The target is L-2,4-diaminobutyric acid acetyltransferase from Neptunomonas antarctica, an enzyme of ectoine biosynthesis. Its site is a patch of loops and adjoining helix, which a 69-residue minibinder approaches mainly with its first helix. All structures and binding outcomes here are computed, not measured.

Target sequence: MYLNNVNLRTSSAKYTMAMNLTDLNFRSPLAEDGMAVNELIGRCPPLDTNSGYCNLLQCSDFSDTSIVAVTPDNEIVGFISGYLPPQRPETLFVWQVALDEKWRGKGLARQMLSDLFERQTNVSHLETTISPGNTASEHLFKRFFESQNMMVEKTVRFSRKTHFANKHPDEVLYRGGPD

Starting binder: SDLSPIRLARLYKLQQKFGAQLKKEVKEPLDKEELTRRFKQFIKENGFEADEEEIKEVVERVYRRQQRR

Predicted starting complex, target first:
Amino acid sequence: MYLNNVNLRTSSAKYTMAMNLTDLNFRSPLAEDGMAVNELIGRCPPLDTNSGYCNLLQCSDFSDTSIVAVTPDNEIVGFISGYLPPQRPETLFVWQVALDEKWRGKGLARQMLSDLFERQTNVSHLETTISPGNTASEHLFKRFFESQNMMVEKTVRFSRKTHFANKHPDEVLYRGGPD
Amino acid sequence: SDLSPIRLARLYKLQQKFGAQLKKEVKEPLDKEELTRRFKQFIKENGFEADEEEIKEVVERVYRRQQRR
Repeated sequence: MYLNNVNLRTSSAKYTMAMNLTDLNFRSPLAEDGMAVNELIGRCPPLDTNSGYCNLLQCSDFSDTSIVAVTPDNEIVGFISGYLPPQRPETLFVWQVALDEKWRGKGLARQMLSDLFERQTNVSHLETTISPGNTASEHLFKRFFESQNMMVEKTVRFSRKTHFANKHPDEVLYRGGPD
Repeated sequence: SDLSPIRLARLYKLQQKFGAQLKKEVKEPLDKEELTRRFKQFIKENGFEADEEEIKEVVERVYRRQQRR
């Protein structure tokens, strides 16, 4: 009696509290997060998957330019990977944004991106590439650039013909920075 | 003088941090003279030196962002 009702209420209450963004901890990933990140990305179609080794590198060598969102139960529910291009050390390039499906549509990715950018003491520009038609990514980064009062330049960085051998649409570089 | 991309990026980040702290600590907009005085102290506390033109540009941006319509 109480066990069944308490379990259902506890699950419902815990489920409700786990969905609140203020309960999430934002931190740099650690190397031991790599396979959890791999699994998160794997459940985020149509996002391109990486080798587990690639995710381990993102969570180690690139941890200071990346961020995870973690529940009180230590579940990784969000991941943003990025790096500082060697030729543009004042620029954060954002490679991947992955959210657990249950956490989408709540502003989580934007909060993670803002926190990540704010942590970068020597970075003034943010870049990413977006395929035409990826409206979710376009909305995320448009809102981010607006929140930062940034000017945005758009150029085709990797073309379907020249770089992808006609196997993938253009990747358009969005570069935001000080006006 | 020192126009390195890293130095300029640090100045930009200090501008953003300064603006965020003002938003939390100050309820009413400050004039440019007070912003200038506070920003000079802020960058000094952060071990950063900026010339007068750079300070003026930062203050102009922060001032405009305070003056929402």

Each variant is compared with the parent sequence, meaning the best design so far.

Would the Lys13 to Met variant outcompete the parent sequence? No, it is predicted to lose. In helix 1, the binder's Lys13 hydrogen-bonds to the target backbone at Phe117, Gln120 and Val123. Methionine has similar reach but cannot donate those bonds, which may explain why the variant finds no reliable pose.

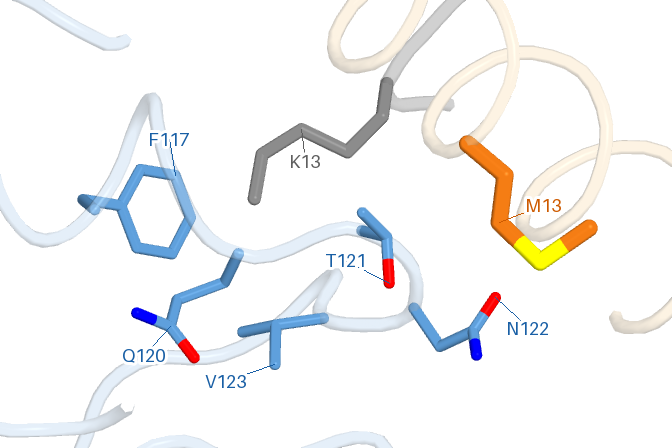
Lys13 to Met, with the old side chain gray, the new one orange, and target residues including Phe117, Gln120 and Val123 blue. Only one of the repeated predictions is pictured each time, with dashes for its possible hydrogen bonds; a bond that most other predictions lack is treated as absent in the text.

After Arg10 to Glu and Arg65 to Ile, does the binder hold on more or less avidly? Less avidly, the prediction suggests. Arg10 in helix 1 only grazes target Thr121 and Asn122, while Arg65 in helix 3 rests against target Asn149. The variant cannot be placed with confidence, and either edit could be responsible.

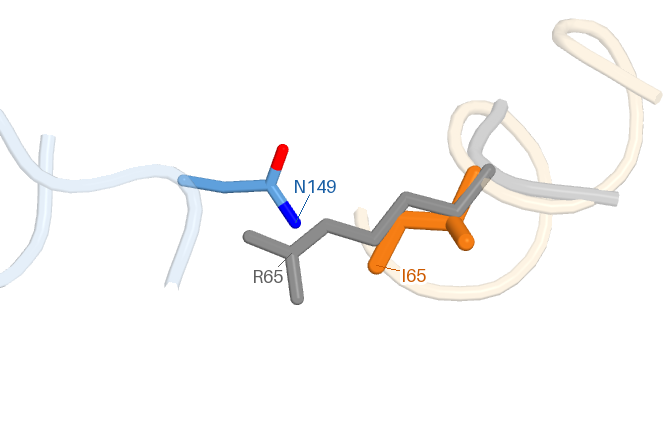
Arg65 to Ile beside target Asn149, with the variant laid onto the earlier pose.

Is Ala9 to Val better, worse or the same for binding? Worse, as modelled. Ala9 in helix 1 nestles against target Asn122, Val123 and Ser124. The variant has no convincing pose, perhaps because branched valine crowds this loop and suits a helix less well.

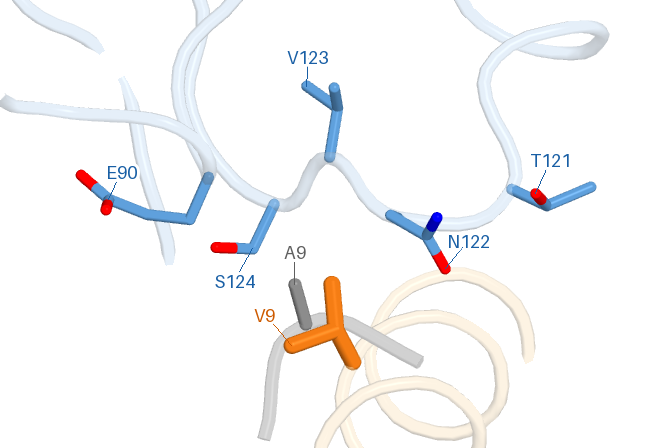
Ala9 to Val near target Glu90, Asn122, Val123 and Ser124.

Do Ile6 to Ala and Lys13 to Arg reduce affinity? Yes, predicted affinity falls, and no dependable pose emerges. Alanine shortens a helix 1 side chain that touches target Pro89 and Asn122. Arginine keeps the positive charge, but its broad tip may fit the target backbone less neatly than lysine's. The two effects cannot be separated.

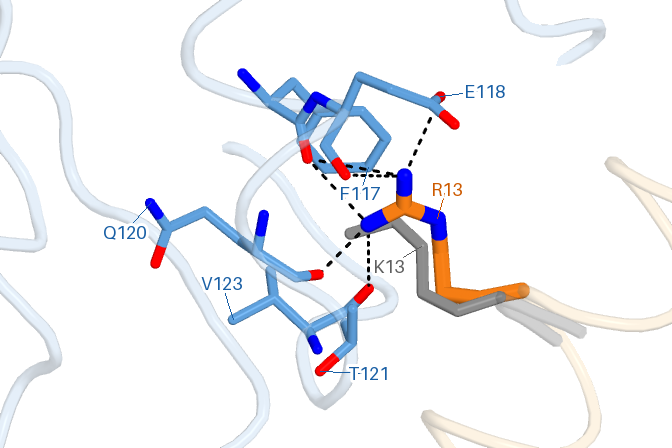
Lys13 to Arg near target Phe117, Gln120 and Val123.

Do Ile6 to Lys and Gln16 to Leu make a weaker binder? No, a stronger one is predicted, and both edits enter the parent sequence. In helix 1, Gln16 hardly reaches target Gln148, whereas leucine settles against target Met150 and Pro178, plausibly burying nonpolar surface. Lys6 keeps the contact with target Asn122 but not Pro89.

The pose also shifts. Binder Lys17 gains a salt bridge to target Glu118, and binder Arg65 reaches the target's Met151 and Asn149 backbone, while binder Pro5 and Ala9 lose contacts. Neither edit can take sole credit.

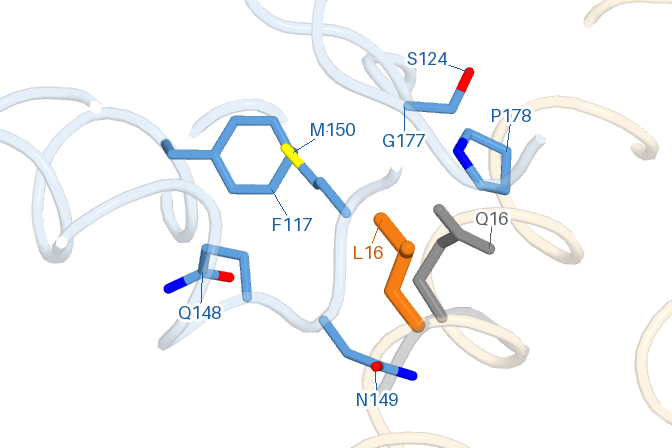
Gln16 to Leu near target Gln148, Met150 and Pro178, with the old binder laid onto the new pose.

With Glu49 to Ser, does the binder become less sticky? No, it is predicted to be far stickier, and the edit is kept. Neither residue at this loop position steadily touches the target. Elsewhere, binder Arg61 gains a salt bridge to target Asp179, and Lys13 loses its hydrogen bond to target Val123. These contacts do not readily explain so large a gain.

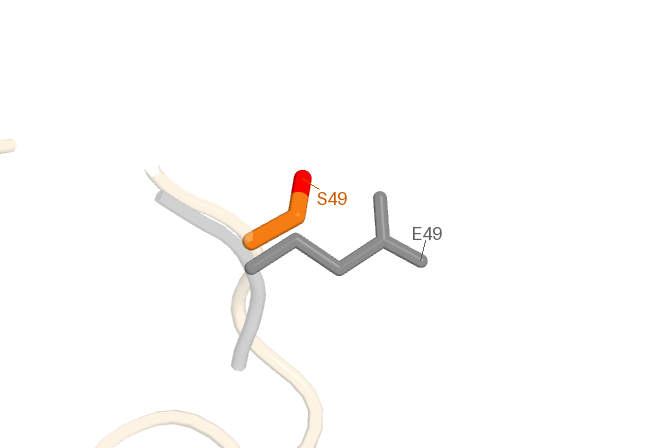
Glu49 to Ser, with no target residue close enough to draw.

Would a variant with Lys6 to Thr and Arg10 to Leu outcompete the parent sequence? No, it is expected to lose badly. Thr6 still meets target Asn122, but Leu10 only brushes target Thr121 and Asn122, where arginine lies against Thr121. This polar loop may prefer long polar partners, though the contact change looks small for such a loss.

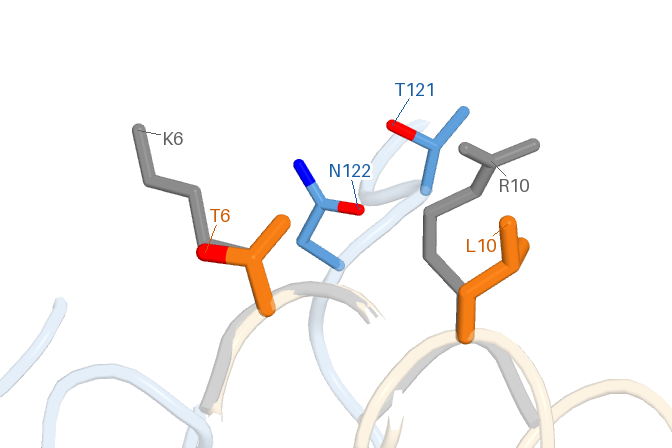
Arg10 to Leu and Lys6 to Thr beside target Thr121 and Asn122.

After Leu16 to Met and Arg65 to Gln, is binding more or less avid? Less avid, by prediction. Met16 retains target Met150 and Pro178 and adds Gly177. Gln65 keeps arginine's contacts except the hydrogen bond to the target's Asn149 backbone, and binder Arg68 loses a salt bridge to target Asp179. Gains along helix 1 apparently fail to compensate.

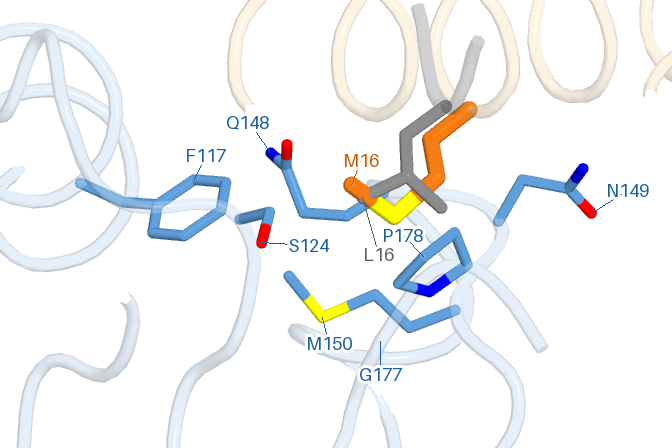
Leu16 to Met near target Met150, Gly177 and Pro178.

Is the variant with Lys13 to Asp and Lys23 to Arg better, worse or the same? Far worse in predicted binding, with no trustworthy pose. Lys23 in helix 1 merely skims target Asn149, so suspicion falls on Asp13. Short and negative, it is an unlikely partner for the backbone oxygens that lysine engages, although this variant does not isolate it.

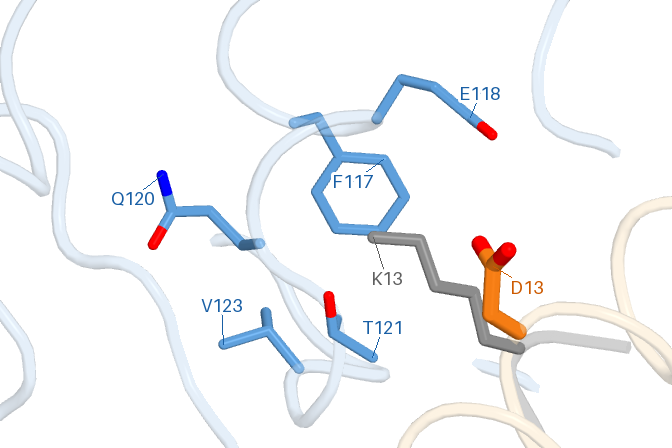
Lys13 to Asp near target Phe117, Glu118 and Gln120, with the variant laid onto the earlier pose.

Do Arg7 to Gln and Glu54 to Asp reduce affinity? No, they raise the computed affinity, and both carry forward. These positions, in helices 1 and 3, make no lasting target contact before or after. Binder Lys13 regains its bond to target Val123, while Arg68 loses its bridge to target Asp179. The cause of the improvement remains unclear.

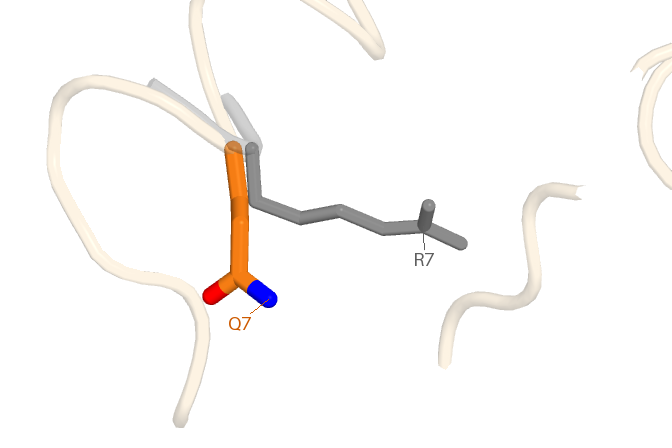
Arg7 to Gln, with no target residue near enough to show.

Does Glu57 to Leu make a weaker binder? No, the modelled binder is stronger, and Leu57 joins the parent sequence. Neither side chain has a steady target partner, so contacts offer no explanation. Leucine might stabilize helix 3, where it sits.

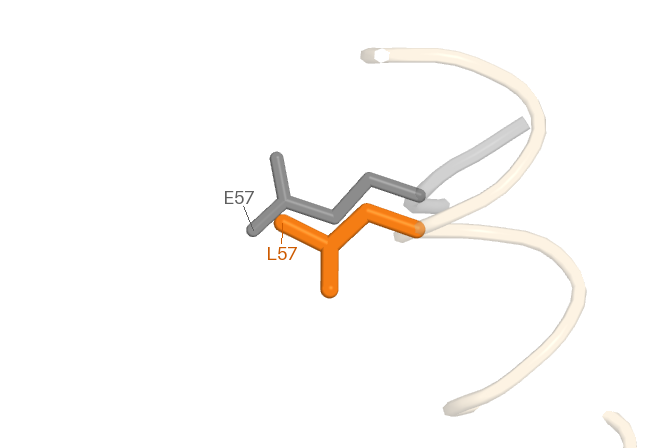
Glu57 to Leu, with no target residue within drawing range.

With Leu16 to Met alone, does the binder become less sticky? Yes, it is predicted to be less sticky. Leucine fits among target Phe117, Ser124, Met150 and Pro178, and methionine trades Phe117 for Gly177. Binder Lys13 and Lys23 also lose hydrogen bonds to the target backbone at Val123 and Glu146, respectively, and Lys17 stops leaning on target Glu118. Leucine's branched shape seems to matter as well as its greasiness.

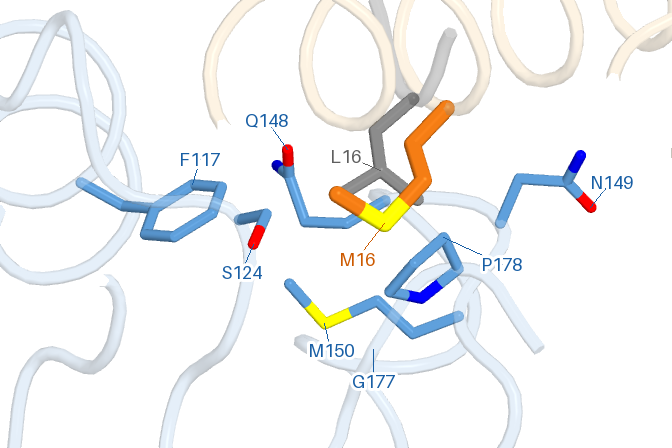
Leu16 to Met among target Phe117, Ser124, Met150, Gly177 and Pro178.

Would a variant with Asp2 to Asn and Ser49 to Glu outcompete the parent sequence? Plausibly not: they are predicted to be evenly matched, so neither edit is kept. Both loop positions remain without steady target contact. Restoring Glu49 has no evident cost here, so the earlier benefit of serine may depend on the surrounding sequence.

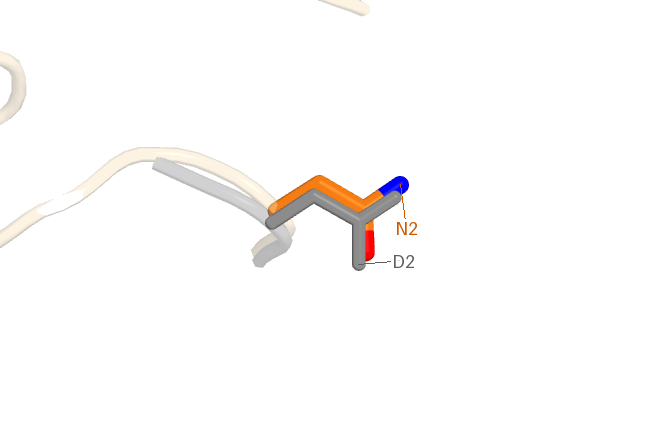
Asp2 to Asn, with no target residue close enough to appear.

After Arg64 to Ala, does the binder bind more or less avidly? Apparently neither: predicted binding is about the same, and Arg64 stays. Alanine removes a salt bridge from helix 3 to target Asp179. That bridge may be dispensable because binder Arg61 pairs with the same aspartate.

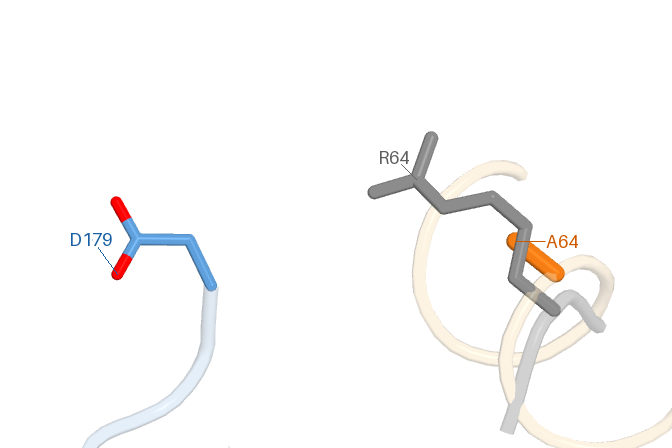
Arg64 to Ala beside target Asp179.

Is Ala9 to Pro better, worse or the same for binding? Worse, the prediction says. Alanine touches target Glu90 and Asn122, while proline keeps only Glu90, and binder Lys6 loses Asn122 too. Proline lacks the backbone hydrogen that a helix relies on, so it may distort this stretch.

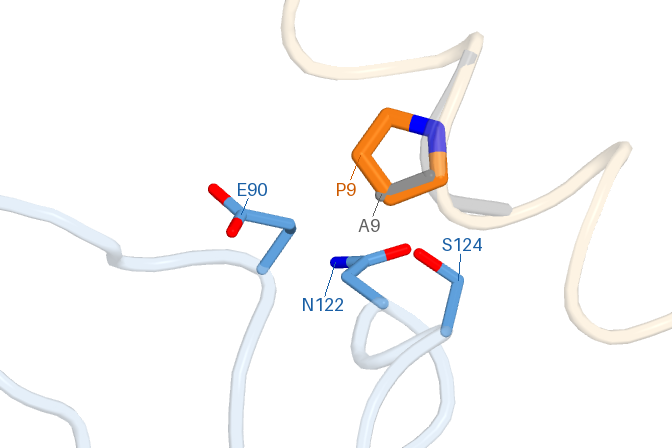
Ala9 to Pro near target Glu90, Asn122 and Ser124.

The best design overall carries Ile6 to Lys, Arg7 to Gln, Gln16 to Leu, Glu49 to Ser, Glu54 to Asp and Glu57 to Leu. It is predicted to bind far better than the starting design, with a confidently modelled interface.

Final binder: SDLSPKQLARLYKLQLKFGAQLKKEVKEPLDKEELTRRFKQFIKENGFSADEEDIKLVVERVYRRQQRR

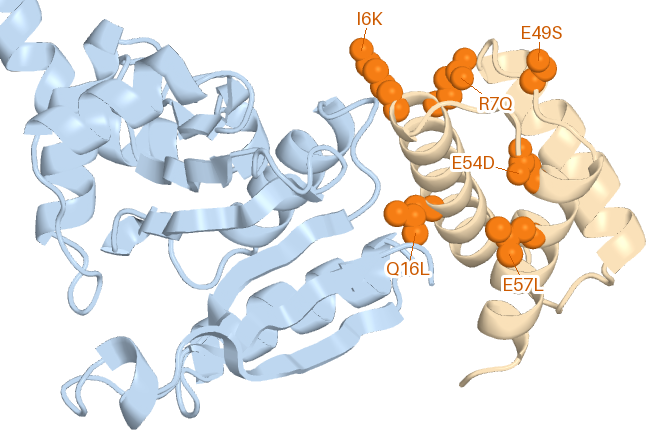
The final complex, with the target pale blue, the binder pale orange, and side chains that differ from the start as orange spheres.

So what does this target want? The predictions favor a helix with a small alanine at position 9 against target Asn122, a lysine at 13 bonding to the target backbone at Phe117, Gln120 and Val123, and a leucine at 16 on the target's nonpolar patch of Phe117, Met150 and Pro178. Long, positive side chains surround this core: binder Lys6 and Arg10 along the polar loop, Lys17 at target Glu118, Arg61 at target Asp179, and Arg65 at target Asn149 and Met151. Their individual contributions are less certain, and the Arg64 salt bridge looks optional.

The predictions argue against valine or proline at binder position 9, methionine at 16, and replacing Lys13. They also favor exploring positions away from the interface, where edits can improve computed binding without touching the target.